# A nanobody against the sheet of HPr

A lone tryptophan sits on a strand of the bacterial phosphocarrier protein HPr, with two glutamates and an arginine nearby. This mix of aromatic surface and opposing charges is the site our nanobody faces. Every structure and binding effect described here is a model's prediction, and none is an experimental finding.

Target sequence: MGRTKSSELEIVNPLGLHARAAAKLVGLANKYESEVWIGKDGQEVNGKSILGVLMLACGQGSRISLRVEGKDADKAHGALADLVGAGFGEI

Starting nanobody sequence: QVKLQQSGGGLVQPGGSLRLSCAASESILGFLLMGWYRQAPGNQRELVATITSDGTTNYADSVKGRFTISRDNAKNTVYLQMNNLEPGDTAVYYCNLRLKVNDDIRRIYWGQGTQVTVSS

Predicted starting complex, target first:
Amino acid sequence: MGRTKSSELEIVNPLGLHARAAAKLVGLANKYESEVWIGKDGQEVNGKSILGVLMLACGQGSRISLRVEGKDADKAHGALADLVGAGFGEI
Amino acid sequence: QVKLQQSGGGLVQPGGSLRLSCAASESILGFLLMGWYRQAPGNQRELVATITSDGTTNYADSVKGRFTISRDNAKNTVYLQMNNLEPGDTAVYYCNLRLKVNDDIRRIYWGQGTQVTVSS
């Protein structure tokens, strides 16, 4: 049925998950059918919601969890992990 | 304020079985997702199995066919039956439960962890 893929990632760009980076993350997440959940400090936020993502307030060096659930979870997780690892194109 | 109490770990020989339990301090009917993760020394915590409120299960490829997640709503408990254990299954196992706060936010509760050691 659906798959669940989960990993921990580090925020590497100097400005962290600020508005532009968050918009890139949310935009990419919305290209996939899978649910996307980004976790920090005992909470998960909807990775397809700009307000949710911005509420995490992740700075450089923050560790986050990425949990993706759905039929295209492997592809979605890979794309999102690559975006985070590339510092949202800001490095 | 949900507390999770884990039990059932220990030392077992290869090929053996263990059943892990995770008892919640309140009803688990309100949680969207329940799961088990594990962490071996030097590795990041990895997903093992999940079960949704409607009973849909998912498993990591490395445990499919050997592990079974289940729940008992009357006992507010989530289980992980682990069969045909291998040395690579050695890790601290953590249960977690995810409560929906709203459409964009979930609260995550973690158990304290239980050691599973597979060795002769």
């Amino acid at each position: 049925m659906g798959r669940t893929k989960s990993s921990e990632l580090e925020i590497v760009n100097p400005l962290g998950l600020h508005a532009r980076a968050a918009a890139k993350l949310v935009g990419l997440a919305n290209k996939y059918e899978s649910e996307v959940w980004i976790g920090k400090d005992g909470q998960e936020v909807n990775g397809k919601s700009i307000l949710g993502v911005l509420m995490l307030a992740c700075g450089q060096g923050s560790r986050i969890s990425l949990r993706v659930e759905g039929k295209d979870a492997d592809k979605a997780h890979g794309a999102l992990a690559d975006l985070v690892g590339a510092g949202f194109g800001e490095i | 304020q949900v507390k999770l109490q884990q039990s059932g770990g220990g030392l077992v020989q290869p090929g053996g079985s263990l059943r892990l339990s995770c008892a919640a301090s309140e009803s688990i009917l309100g949680f969207l997702l329940m799961g088990w993760y594990r962490q071996a020394p030097g590795n990041q915590r990895e997903l093992v199995a999940t079960i949704t409120s409607d009973g849909t299960t998912n498993y990591a490829d490395s445990v499919k066919g050997r592990f079974t997640i289940s729940r008992d709503n009357a006992k507010n408990t989530v289980y992980l039956q682990m069969n045909n254990l291998e040395p690579g299954d050695t890790a601290v196992y953590y249960c977690n439960l995810r409560l929906k706060v709203n459409d964009d936010i979930r609260r995550i509760y973690w158990g304290q962890g239980t050691q599973v050691t597979v060795s002769s």

Numbering runs sequentially along each chain, without an antibody scheme. In the starting design, the binder's CDR3 loop pairs its backbone with target G42, E44 and N46, much like an added strand. CDR2 and the framework lie against the target's N-terminal stretch. Every substitution is in the binder, and each mutant is compared with the reference, the best design up to that point.

## The CDR3 strand and the CDR2 flank

Q: What happens when CDR3 takes D104N and I108L?

A: The pair is predicted to improve binding and becomes the reference. N104 keeps the aspartate's packing and hydrogen bonds with target N46, but loses its bond to target S49. L108 keeps the backbone bond to target G42 and packs on G42 and E44, while contact with target Q43 passes to binder I105.

Elsewhere, binder D61 and K64 disengage from target R3, removing both a salt bridge and a like-charge approach, and binder L47 leaves target T4. These mixed changes do not clearly explain the gain, and neither substitution can claim it alone.

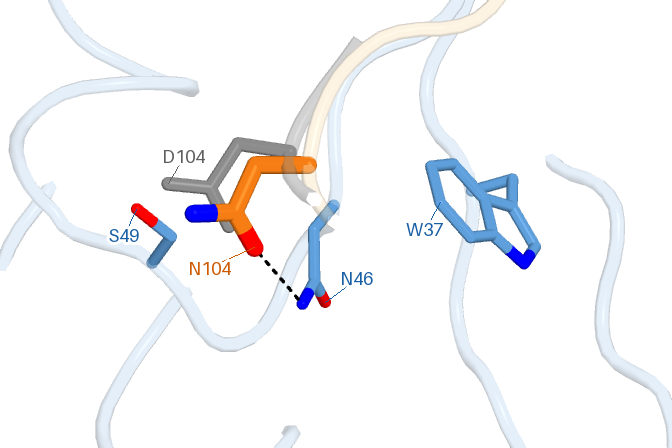
D104N is shown with target W37, N46 and S49, with the old side chain in gray, the new one in orange and target residues in blue. In every panel, a dashed line is a polar contact in that particular model; the description keeps to bonds found in a majority of the models.

Q: What do L33D in CDR1 and N58E in CDR2 do?

A: Together they are predicted to improve binding, and both carry forward into the reference. Position 33 has no stable contact before or after. N58 has none either, but the longer glutamate hydrogen-bonds to target T4. Binder L47 returns to T4, binder R98 regains a salt bridge with target E44, and binder R106 approaches the like-charged target R67. The added polar contacts plausibly help, though the substitutions are not separated.

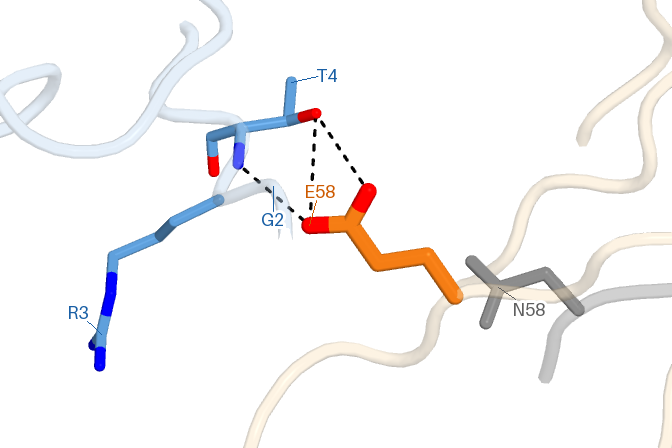
N58E is shown with target G2, R3 and T4.

## CDR3 over the charged patch

Q: How does CDR3 respond to R98D with R106N?

A: This mutant is predicted to impair binding severely, so the reference stays. Binder R98 packs on target E44 and R67 and forms a salt bridge with E44. Binder R106 bridges to target E35, packs on W37 and pairs its backbone with E44. The mutant has no reliable placement, so its contacts are unknown. Trading positive charge for negative near two glutamates may be part of the cost.

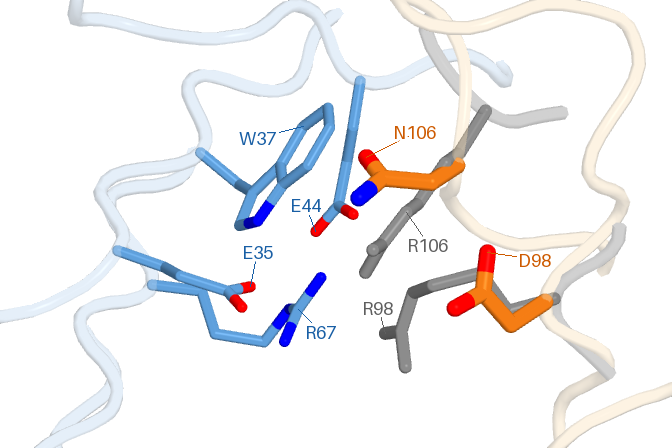
R98D and R106N are overlaid on the reference pose with target E35, W37, E44 and R67.

Q: What about R106Q alone?

A: It is predicted to impair binding greatly and is set aside. Glutamine preserves the packing on target W37 and the backbone bond to E44. It loses the E35 salt bridge and replaces the like-charge approach to R67 with a hydrogen bond, while binder L108 loses contact with target Q43. That looks like a reasonable trade, and the contacts do not account for so large a penalty.

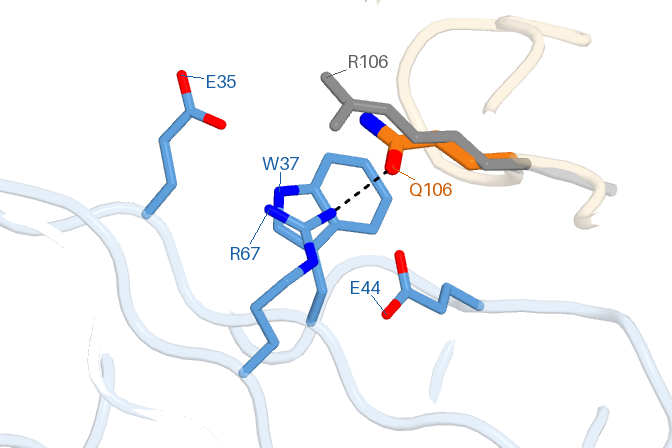
R106Q is shown with target E35, W37, E44 and R67.

Q: What follows from R98K?

A: The lysine is predicted to impair binding sharply, leaving the reference unchanged. It loses the salt bridge to target E44 and the packing on E44 and R67, yet stays close to R67's positive charge. Charge alone is apparently insufficient here. Arginine's longer reach and flat guanidinium group probably let it lie against both residues.

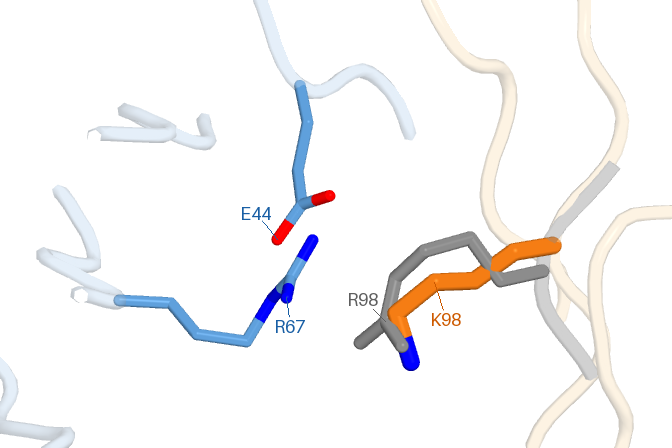
R98K is shown with target E44 and R67.

Q: How does R98M fare alongside D103F?

A: The combination is predicted to impair binding severely and is dropped. Methionine cannot reproduce R98's salt bridge to target E44, and phenylalanine adds bulk where binder D103 only grazes target W37 and N46. The model cannot place this mutant with confidence, and either substitution could contribute.

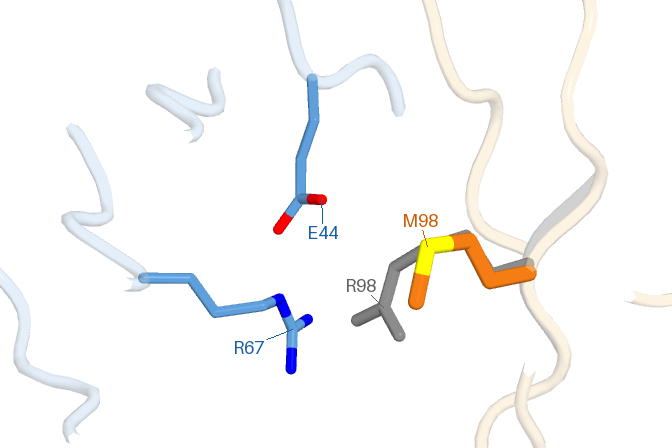
R98M is shown with target E44 and R67.

Q: What is the effect of R106T with R107N?

A: These substitutions are predicted to impair binding heavily, and neither is kept. A short, branched threonine replaces the arginine that lies on target W37 and reaches E35. Binder R107 only brushes target G42 and Q43. No dependable complex emerges to show which change matters.

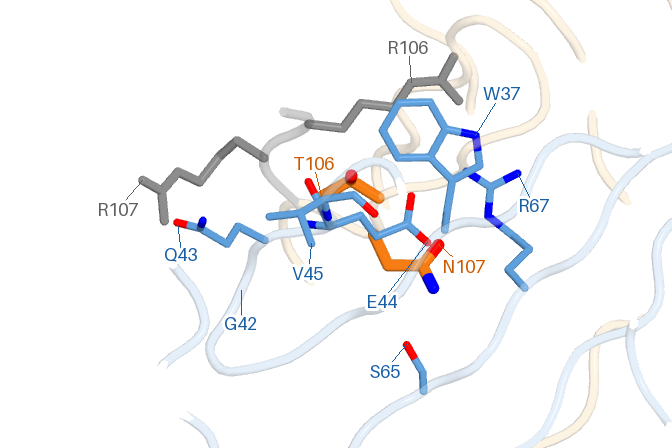
R106T and R107N are overlaid on the reference pose with target W37, G42, Q43, E44 and R67 among the residues drawn.

Q: Where do R98P and R107V take the design?

A: They are predicted to impair binding, so the reference holds. Proline gives up the interactions with target E44 and only skims R67, while V107 remains as peripheral as the arginine it replaces. Binder D33 now nears the like-charged target E69, and binder E58 gains packing and a hydrogen bond to the backbone of target R3. Those gains might explain why the penalty is smaller than with R98K.

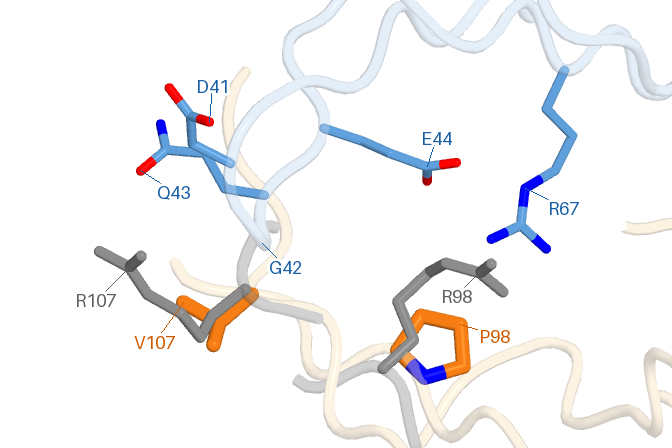
R98P and R107V are shown with target D41, G42, Q43, E44 and R67.

## Around CDR3 and across to CDR2

Q: What do D103S and L108Y bring?

A: This pair is predicted to impair binding and is not retained. S103, like the aspartate, has only glancing contact with target W37 and N46. Y108 preserves leucine's contacts and adds hydrogen bonds to the backbone of target K40 and G42. Binder R106 also moves away from target R67. The contacts look favorable and leave the decline unexplained, a reminder that added hydrogen bonds need not make a better design.

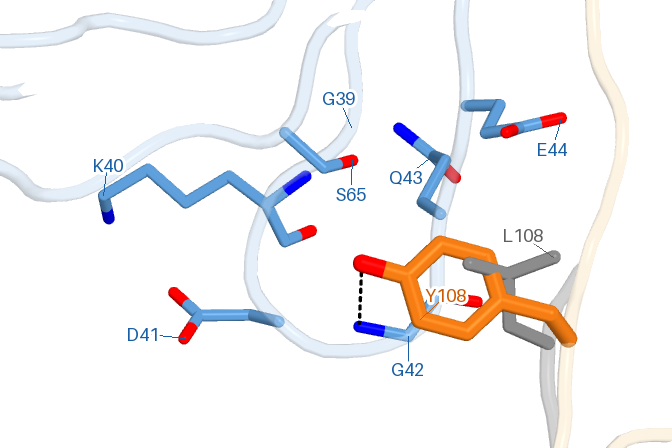
L108Y is shown with target K40, G42, Q43 and E44 among the residues drawn.

Q: What results from E58L with R98N?

A: The mutant is predicted to impair binding greatly and is discarded. Leucine's side chain cannot hydrogen-bond to target T4, and asparagine lacks the length and charge that R98 brings to target E44. Both losses are plausible causes, but the binder's position is too uncertain to confirm either.

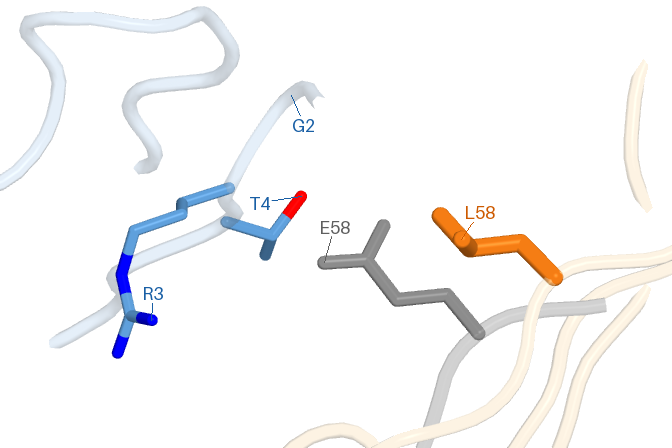
E58L is shown with target G2, R3 and T4.

Q: How does R106N behave by itself?

A: Alone, it is predicted to impair binding, and the reference stands. Asparagine keeps the packing on target W37 and the backbone pairing with E44, and adds a hydrogen bond to E44. Both the E35 salt bridge and the approach to R67 disappear. The penalty is smaller than when R98D accompanies it, which suggests that R98D adds harm of its own.

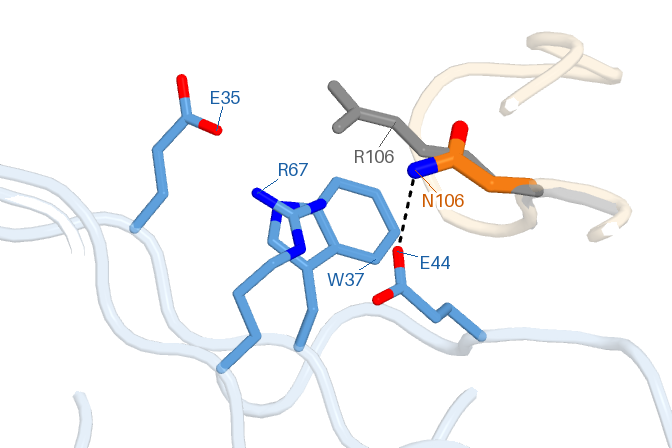
R106N is shown with target E35, W37, E44 and R67.

Q: What comes of I105K and R107S?

A: Together they are predicted to impair binding severely and are left behind. Binder I105 packs on target M55, a nonpolar contact that a charged lysine may suit less well. Serine shortens a residue at the fringe of target G42 and Q43. With no trustworthy arrangement to inspect, the cause stays open.

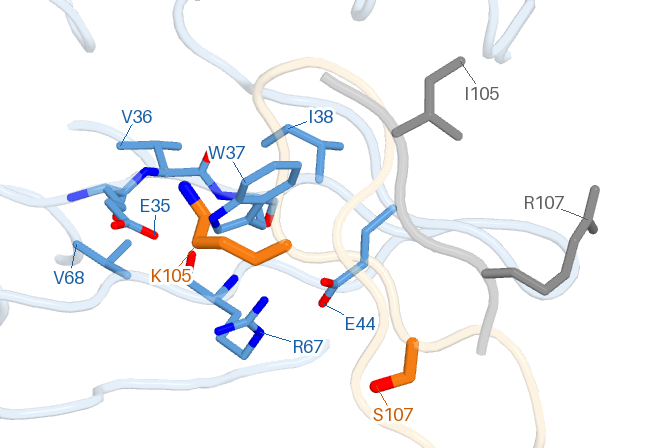
I105K and R107S are overlaid on the reference pose with target E35, W37, E44 and R67 among the residues drawn.

Q: What if E58N accompanies R106Q?

A: This combination is predicted to impair binding sharply, so the reference is unchanged. N58 loses the hydrogen bond to target T4 and makes only faint contact there. Q106 again packs on target W37 and bonds to E44 and R67 without reaching E35, and binder L108 again leaves target Q43. R106Q carries a large penalty alone, so we learn little about E58N.

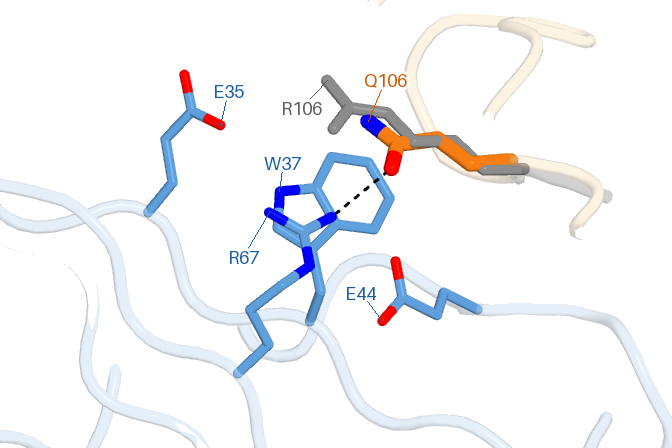
R106Q is shown with target E35, W37, E44 and R67.

## The CDR3 face beside the tryptophan

Q: How does R106Y compare with the reference?

A: Tyrosine is predicted to impair binding and is not adopted. It packs on target W37 and keeps the backbone bond to E44. The E35 salt bridge and the approach to R67 are gone, and no polar contact takes their place. An aromatic ring beside the tryptophan seems insufficient by itself.

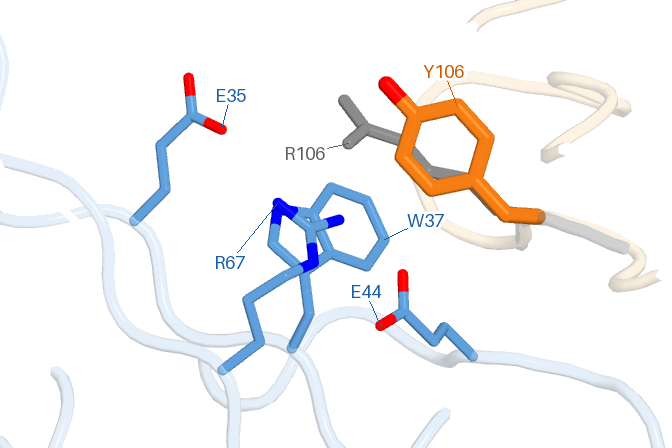
R106Y is shown with target E35, W37, E44 and R67.

Q: What do N104L and R107D do to the loop?

A: They are predicted to impair binding heavily, and both are dropped. Leucine removes the amide of a residue that hydrogen-bonds and packs with target N46. Aspartate reverses the charge at position 107, near target G42 and Q43. The model settles on no convincing geometry, so the cost cannot be divided between them.

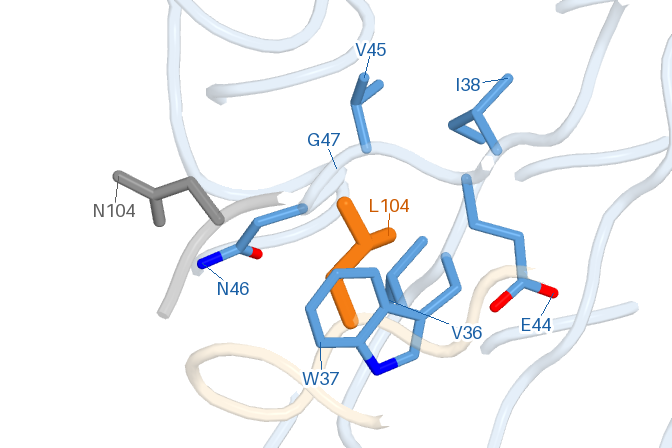
N104L is overlaid on the reference pose with target W37, E44, V45 and N46 among the residues drawn.

Q: What happens with E58N and R107H?

A: The pair is predicted to impair binding greatly, and the reference remains. It replaces the glutamate that bonds to target T4 and the arginine that skirts target G42 and Q43. The mutant's placement is unreliable. Light contact evidently does not show that position 107 is safe to change, although E58N may share the blame.

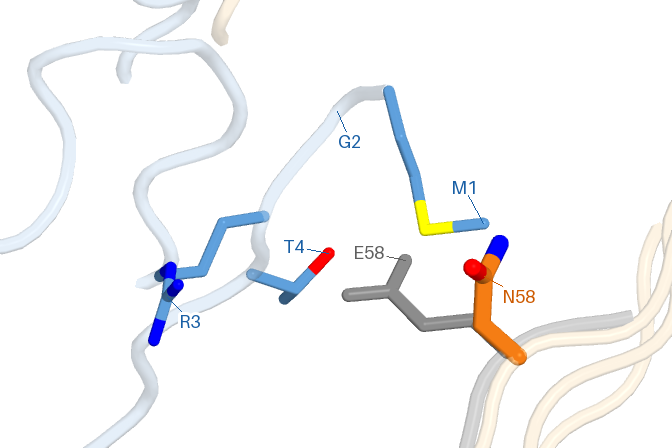
E58N is overlaid on the reference pose with target M1, G2, R3 and T4.

Q: What does R106H do?

A: Histidine is predicted to improve binding and becomes the reference. It keeps the packing on target W37 and the backbone pairing with E44, adds a hydrogen bond to E44, and sheds the like-charge approach to R67. Binder E58 gains a bond to the backbone of target R3, while binder I105 leaves target M55.

The E35 salt bridge is lost here too, so it is not essential. Asparagine makes the same kinds of local contact and tyrosine also offers a ring, yet both are predicted to impair binding. Histidine may succeed by combining a compact ring with a hydrogen bond to E44, though that remains an inference.

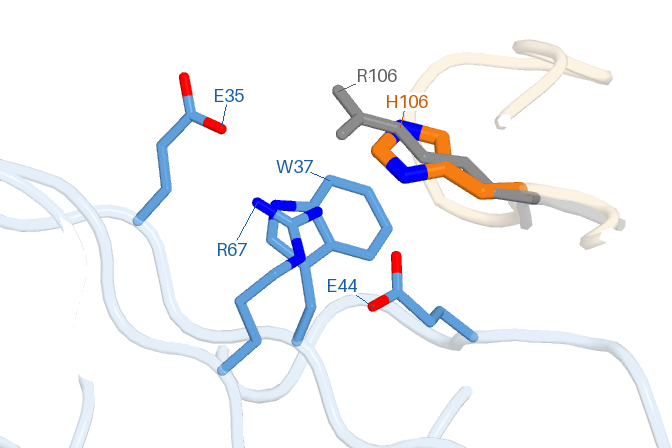
R106H is shown with target E35, W37, E44 and R67.

## The whole interface

The best design carries L33D, N58E, D104N, R106H and I108L. It is predicted to improve binding greatly over the start, with a confidently modelled interface.

Final nanobody sequence: QVKLQQSGGGLVQPGGSLRLSCAASESILGFLDMGWYRQAPGNQRELVATITSDGTTEYADSVKGRFTISRDNAKNTVYLQMNNLEPGDTAVYYCNLRLKVNDNIHRLYWGQGTQVTVSS

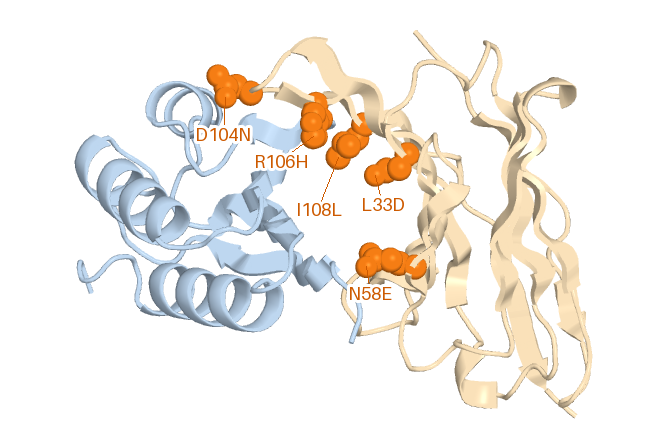
The final complex shows the target in pale blue, the binder in pale orange and the side chains that differ from the start as orange spheres.

The predictions favor a CDR3 that pairs its backbone with target G42, E44 and N46 through binder positions 108, 106 and 104. They favor arginine at 98, lying across target E44 and R67, and a compact polar ring at 106, where histidine meets target W37 and E44. Asparagine at 104 suits target N46, and leucine at 108 covers target G42 to E44, though these two are only tested as a pair. On the flank, binder E58 bonds to target R3 and T4, supported by framework L47 on target T4 and framework Q44 on target S7 and E8.

The predictions argue against replacing binder R98, even with lysine, and against glutamine, asparagine or tyrosine at 106. They also suggest caution at binder R107, since every mutant that changes it fares worse, although always with a second substitution. Above all, they favor the fit of each side chain over simply matching charges or adding hydrogen bonds.